Scientist: A phenylalanine sits among acidic residues on one helix of our target, the bacteriophage Gp15 protein from Treponema. What suits such a site?

The target sequence is: MIDLTKAKLPEAIEVSGAFYRIHTDFRYFIRLGQVLSEKGTKPIDCDFMFIQELPPDKIAGIKALVAFMNPPHILPRKSKREDSGAPVLDYTIDADLIYAAFMQQYHINLSTEPLHWHQFSALLAGLRDTKLNDVIGFRLWENTSGKKDEYTRAMQQLHDAWEIEVKDDEEDAALAEFEAKLNGLQKKKKGKR

The starting minibinder is: SLSDYDDIDFDDVRRVFLDIIEKNFYRKHVAPNGGRIEIRDLEIFDRMIRRVIRILERKPQFRFFIPYVLDFRDAVHEIRRNQ

Predicted starting complex, target first:
């Protein structure tokens, strides 16, 4: 959360009682998120975030980076939907929409202009009336009424079309088993050839 | 020729489908919660259903089963609304 009582946005993190300067541009934090989401990520893979000195405790350093990346906010209050963990935004999948939204609303060219991660995050959260906002709405939509009319059909189609798929190795294995069992049911008619 | 696959038994496909749902949705997410379906469970279910439908769509000989999967999805949603 941005502290409006301070003249500058934070440029260092505290790790085990010492302060370490970090890259604060939003591009570095998008890259950090990608690195942290990859299988086989090692603590050394996050060293690129530090400018001069590396914290001796790399795990504590990563925890401090994650805390900086995801600062606490008092509002909005958590809801059951937020606890589901279903993604509504992805910086890779939605890159074109985010780029267009910042240009449309702020006249900021994200390909050339530097932005502190906290500044970028605040501006992203402040977007209104952009295609990105519409897409987030499609992802959040659910048919709570149970109606099967033209509106709910259209919204369900939009939800399905824009959904960000969650990686789930157990689900992937289950669907592979399903497909394999279907293939096992296939057989050619006797005498086809 | 598509005629090579017209002997696929509906009940066999249904058993395969229901087995996957039982093992990977009901036992995993519903039974541990006392048989109740939460909104998060329904999201997981819907994603699985969409993936099942995509598999069936790629296989012309199994496309006949898609209406059953859609009806099953609607029934699960109705159960949640009425619990």
């Amino acid at each position: 959360m941005i502290d409006l009582t301070k003249a500058k946005l934070p440029e260092a993190i505290e790790v085990s009682g010492a302060f370490y300067r970090i890259h604060t541009d939003f591009r570095y934090f998008i890259r950090l998120g990608q690195v942290l989401s990859e299988k086989g990520t090692k603590p050394i893979d996050c060293d690129f975030m530090f400018i001069q000195e590396l914290p001796p405790d790399k795990i504590a350093g990563i925890k401090a980076l994650v805390a900086f990346m995801n600062p606490p906010h008092i509002l909005p209050r958590k809801s059951k939907r937020e606890d589901s963990g279903a993604p509504v935004l992805d910086y890779t999948i939605d890159a074109d929409l985010i780029y267009a939204a910042f240009m449309q609303q702020y006249h900021i060219n994200l390909s050339t202009e530097p932005l502190h991660w906290h500044q970028f995050s605040a501006l992203l959260a402040g977007l209104r009336d952009t295609k990105l906002n519409d897409v987030i709405g499609f992802r959040l939509w659910e048919n709570t009424s149970g109606k099967k009319d033209e509106y709910t059909r259209a919204m369900q189609q939009l939800h399905d079309a824009w959904e960000i798929e969650v990686k789930d190795d157990e689900e992937d294995a289950a669907l592979a088993e399903f497909e394999a069992k279907l293939n096992g049911l296939q057989k050619k008619k006797k005498g086809k050839r | 020729s598509l005629s090579d696959y017209d002997d696929i038994d509906f009940d066999d496909v249904r058993r395969v489908f229901l087995d996957i749902i039982e093992k990977n949705f009901y036992r995993k997410h519903v039974a541990p919660n006392g048989g109740r379906i939460e909104i998060r469970d329904l999201e997981i279910f819907d994603r699985m259903i969409r993936r099942v439908i995509r598999i069936l769509e790629r296989k012309p000989q199994f496309r006949f089963f898609i209406p059953y999967v859609l009806d099953f999805r609607d029934a699960v949603h109705e159960i949640r609304r009425n619990q």

Colleague: None of these binders has been made or assayed, so structures and outcomes alike are predictions. Every residue we name from 82 upward is the target's, and lower numbers are the binder's.

Scientist: What happens with E43→Y, on the binder's third helix?

Colleague: E43 only grazes the target near A86. With tyrosine the modelled interface improves, and this becomes the running best. Y43 rests against S84 and A86, so the ring probably covers that loop better. Removing a negative charge near an acidic target may also help.

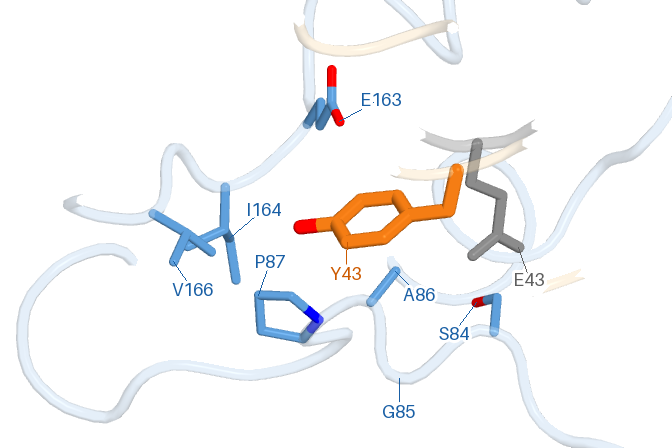
E43→Y near target S84, A86 and V166, with the old side chain gray, the new one orange and target residues blue. The close-ups each come from a single predicted structure, whose polar contacts are dashed; a bond that most other predictions lack is treated as absent in the text.

Scientist: And I55→N, further along that helix?

Colleague: I55 nestles against target L175, F178 and E179. Predicted affinity falls sharply, so isoleucine stays. No reliable bound arrangement emerges, leaving no new contacts to describe. A polar amide is probably costly to bury against leucine and phenylalanine, whose side chains cannot replace its hydrogen bonds to water.

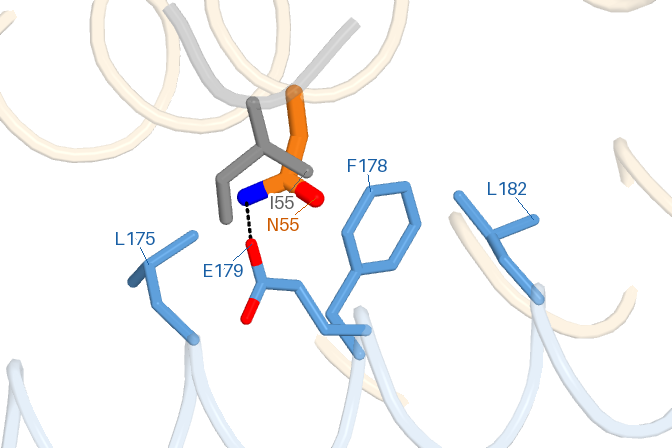
I55→N with target L175, F178, E179 and L182.

Scientist: How about K28→M together with E38→F?

Colleague: K28, on the second helix, forms a salt bridge with target E170, while the loop residue E38 lies near the similarly charged E82. The modelled interaction gets weaker, and neither mutation is kept. Neither new side chain holds a steady contact, and the binder shifts on the target. Losing the bridge may outweigh any relief from repulsion, though the two effects aren't separated.

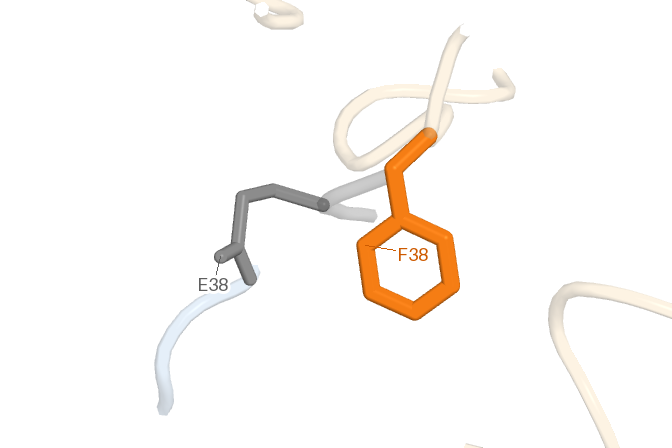
E38→F, with the old binder overlaid on the new pose and no target residue near enough to draw.

Scientist: What do V16→I and K59→L do?

Colleague: V16, on the second helix, touches target F178 and K181. K59, in a loop, pairs with E179 and hydrogen-bonds to N183. Predicted affinity holds about level, so the running best stands. I16 also reaches L182 and L185, whereas L59 only brushes the target. A gain could be cancelling a loss, or both could matter little.

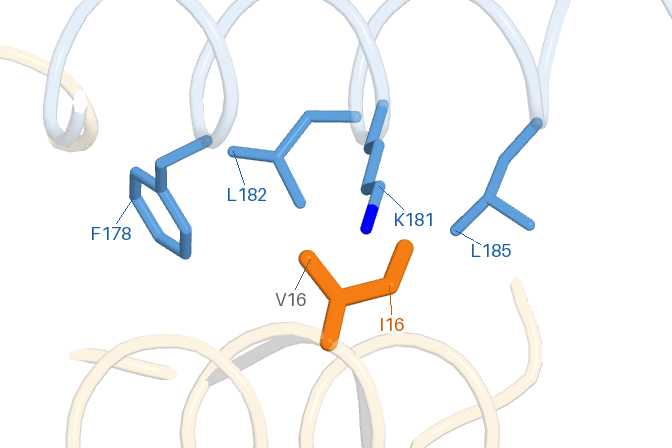
V16→I beside target F178, K181, L182 and L185.

Scientist: What about D6→A with E38→S?

Colleague: D6, on the first helix, has no lasting target contact, and E38 still faces E82. The modelled interaction gets stronger, and both mutations join the running best. A6 makes no steady contact either, and S38 just skims E82. Shedding negative charge probably eases repulsion, though neither mutation can take the credit alone.

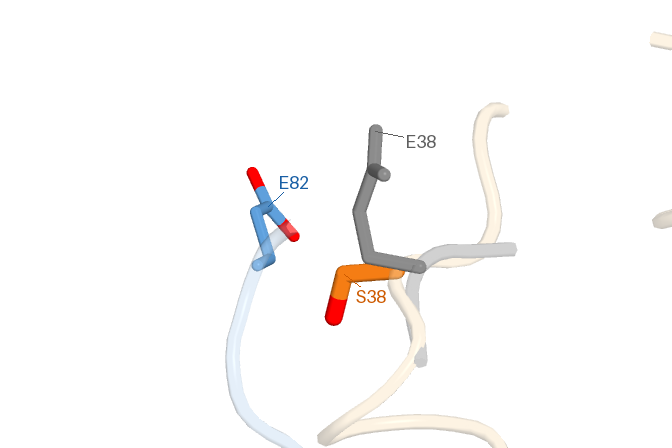
E38→S next to target E82.

Scientist: And I20→F with L70→R?

Colleague: I20, on the second helix, lies against target E177 and F178. L70, on the fourth, has no stable partner on the target. The modelled interface is about as good as before, and the pair is set aside. F20 meets A174, L175 and F178, apparently trading one patch for another, while R70 remains unengaged.

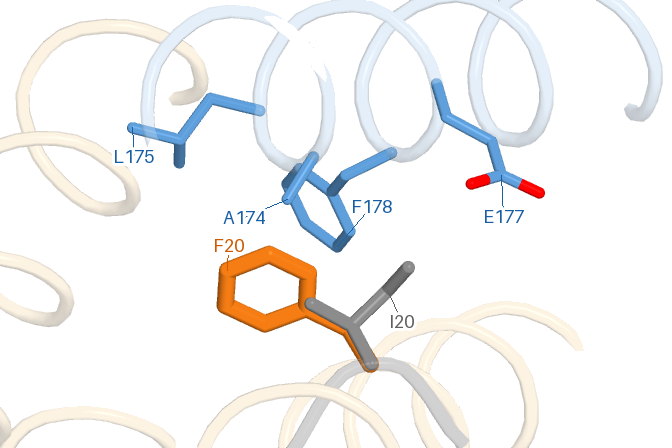
I20→F among target A174, L175, E177 and F178.

Scientist: Suppose it is I20→K instead, with R51→M?

Colleague: I20 adjoins target E177 and F178, and R51, on the third helix, bridges to target E171 and D172 while touching L175. The modelled interface deteriorates badly, so both are dropped. K20 pairs with E177 and touches F178 and K181, and M51 retains only L175. The lost bridges, a charge placed beside F178, or both could be responsible.

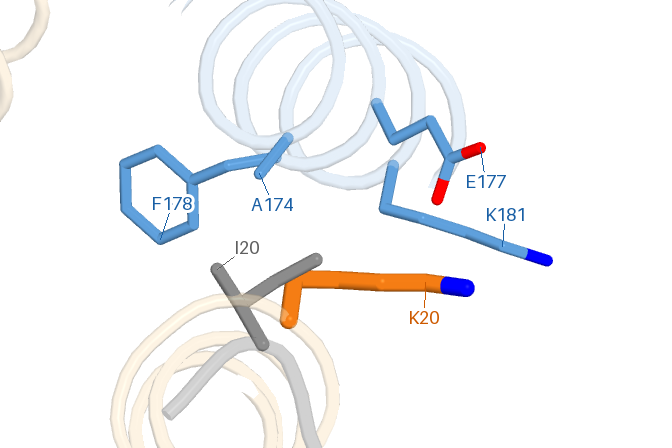
I20→K with target A174, E177, F178 and K181.

Scientist: How does the trial of Y5→M and Y43→W go?

Colleague: Y5, on the first helix, makes no consistent contact, and Y43 leans on target S84 and A86. Predicted affinity falls, and both tyrosines stay. M5 finds no partner, while W43 adds P87 and V166, so the contacts don't explain the decline. The larger ring may fit awkwardly, or Y5 may support the binder's fold.

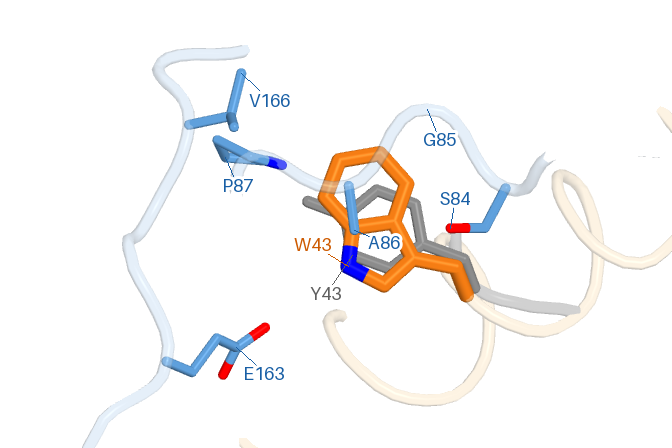
Y43→W near target S84, A86, P87 and V166.

Scientist: What of two loop mutations, K59→M and F62→M?

Colleague: K59 holds target E179 and N183, and F62 sits against L182 and L185. There is little change in the modelled interaction, and neither is adopted. M59 touches L182 and N183, and M62 touches L182 and Q186. Flexible methionines seem to offer comparable packing here.

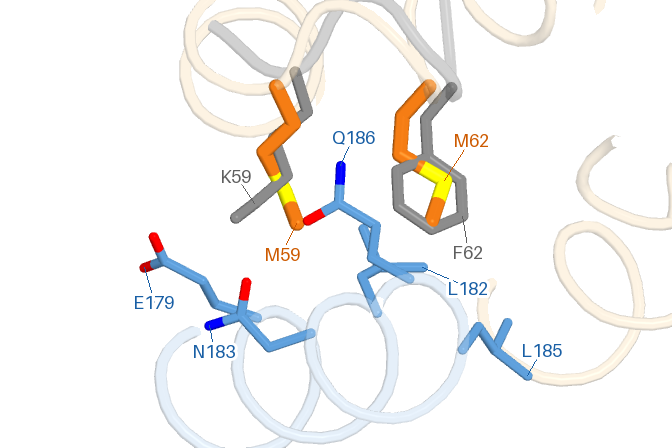
K59→M and F62→M along target E179, L182, N183, L185 and Q186.

Scientist: And S38→T with K59→L?

Colleague: S38 lightly touches target E82, and K59 has its links to E179 and N183. Predicted affinity hardly moves, leaving the running best in place. T38 and L59 both make only glancing contact, which suggests that the lysine's salt bridge is dispensable, perhaps because water competes for it.

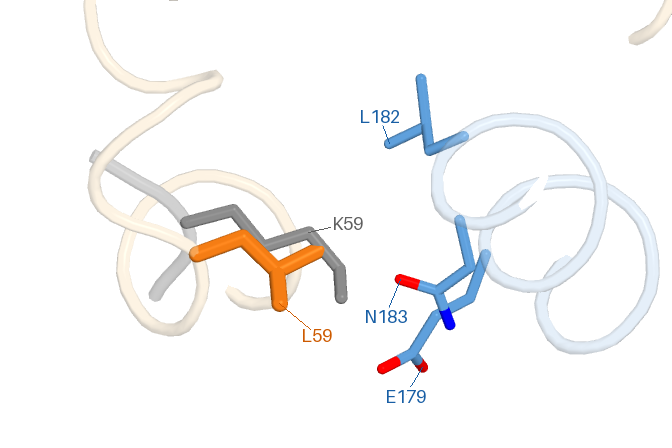
K59→L beside target E179, L182 and N183.

Scientist: What does K59→R do by itself?

Colleague: Starting from those same lysine contacts, the modelled interface comes out much the same, and K59 stays. Arginine reproduces the bridge to E179 and the hydrogen bond to N183, so it appears to add nothing new.

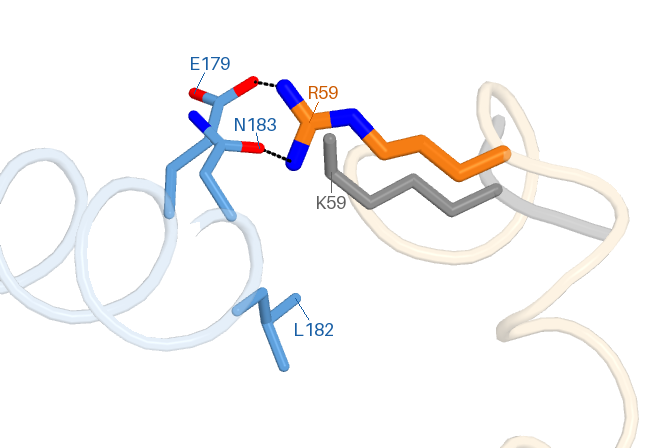
K59→R with target E179, L182 and N183.

Scientist: And F17→Y, on the second helix?

Colleague: F17 contacts target F178. Predicted affinity is essentially unchanged, so phenylalanine remains. Y17 touches F178 too, suggesting that the shared ring supplies the contact and the hydroxyl is merely tolerated.

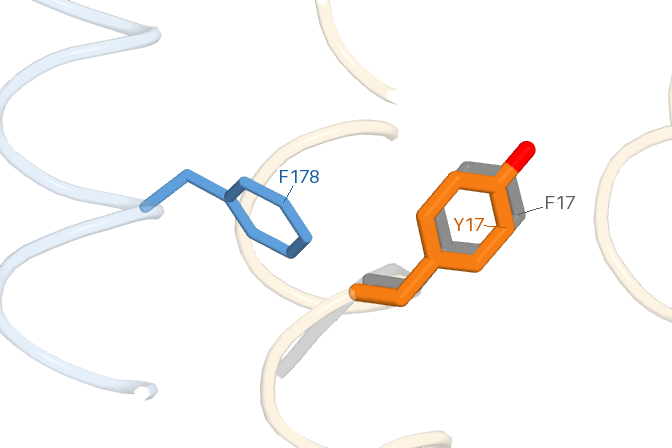
F17→Y against target F178.

Scientist: What if I20→F is combined with K59→L?

Colleague: I20 adjoins target E177 and F178, and K59 engages E179 and N183. The modelled interaction stays about as strong, and the running best is retained. F20 again covers A174, L175 and F178, while L59 scarcely reaches the target. Both positions seem to have some latitude.

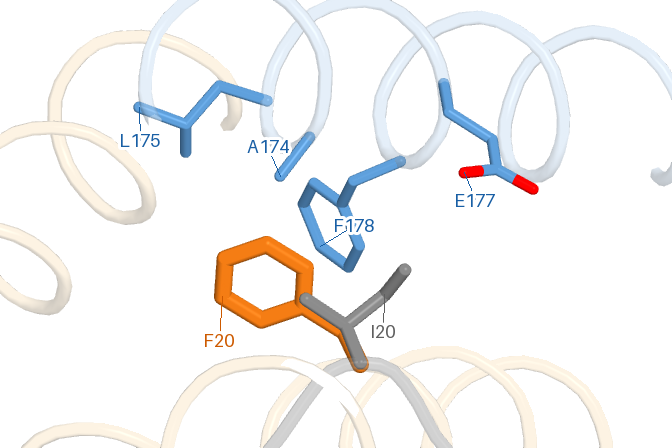
I20→F beside target A174, L175, E177 and F178.

Scientist: And V16→I with I20→F?

Colleague: Both existing residues touch target F178, with V16 also on K181 and I20 on E177. This leaves predicted affinity roughly where it was, and neither is carried forward. The larger pair spreads from A174 to L185, but the smaller residues may already cover the part that matters.

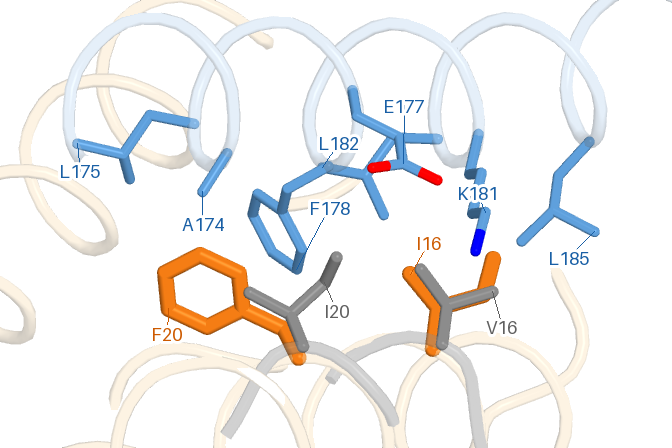
V16→I and I20→F along target A174, L175, F178, K181, L182 and L185.

Scientist: How do I39→R and R47→K fare, on the third helix?

Colleague: I39 lies along target E82, D83 and S84, and R47 bridges to D168 and E171. Predicted affinity rises, making this the running best. R39 keeps those loop contacts and adds a backbone hydrogen bond with E82 and a salt bridge to E142. K47 keeps the E171 bridge, touches E165 and hydrogen-bonds to the V166 backbone. Binder Y43 leaves S84 and gains hydrogen bonds to the backbone of I164 and V166. This polar network plausibly explains the gain, though neither mutation is isolated.

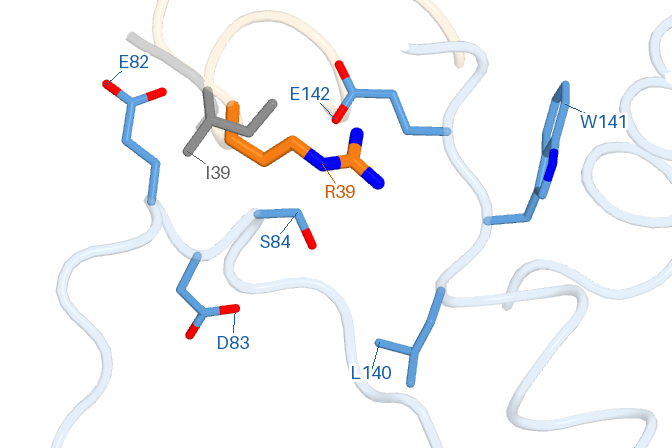
I39→R among target E82, D83, S84 and E142.

Scientist: What about D4→E with R50→H?

Colleague: D4, on the first helix, just brushes target R193. R50, on the third, forms salt bridges with D160, E163 and E165. The modelled interaction gets much weaker, and both mutations are discarded. E4 pairs with K190, but H50 has no steady contact. Histidine is shorter and mostly uncharged, so losing hold of the acidic cluster is the likelier cause, although the mutations come together.

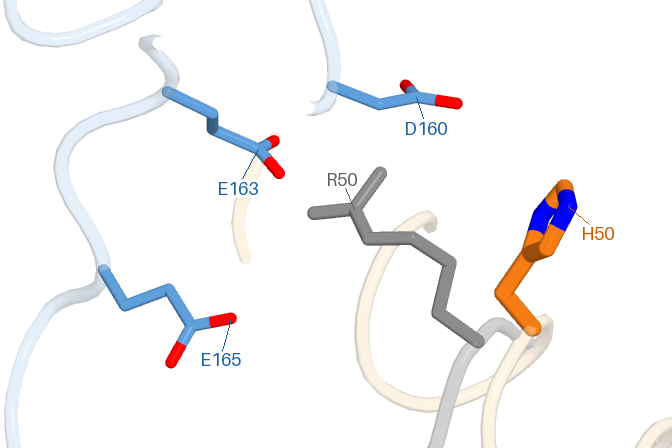
R50→H with target D160, E163 and E165.

Scientist: Which design is best overall?

Colleague: The one carrying D6→A, E38→S, I39→R, E43→Y and R47→K. Its predicted affinity is far above that of the start, and its interface is modelled with confidence.

Its sequence is: SLSDYADIDFDDVRRVFLDIIEKNFYRKHVAPNGGRISRRDLYIFDKMIRRVIRILERKPQFRFFIPYVLDFRDAVHEIRRNQ

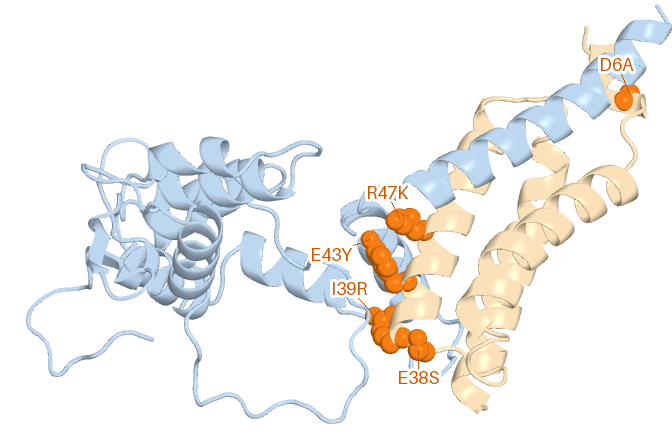
The whole final complex, with the target pale blue, the binder pale orange and side chains that differ from the start as orange spheres.

Scientist: So what does this target want from a binder?

Colleague: The predictions favor nonpolar side chains around target F178, supplied by binder V16, I20, V52 and I55, with the clearest evidence at 55. Beside that patch they favor long, positive side chains: R50 for D160, E163 and E165, R51 for E171 and D172, K28 for E170, and R39 with K47 for E142 and E171. That evidence comes from paired mutations. Tyrosine suits position 43, offering both a ring and hydrogen bonding, and a small neutral residue suits 38.

Positions 16, 17, 20, 59 and 62 accept some substitutions without predicted gain, so extra bulk alone earns little. The predictions argue against polar residues in the F178 patch, acidic residues facing the target's own, and giving up the arginines that reach its acidic clusters.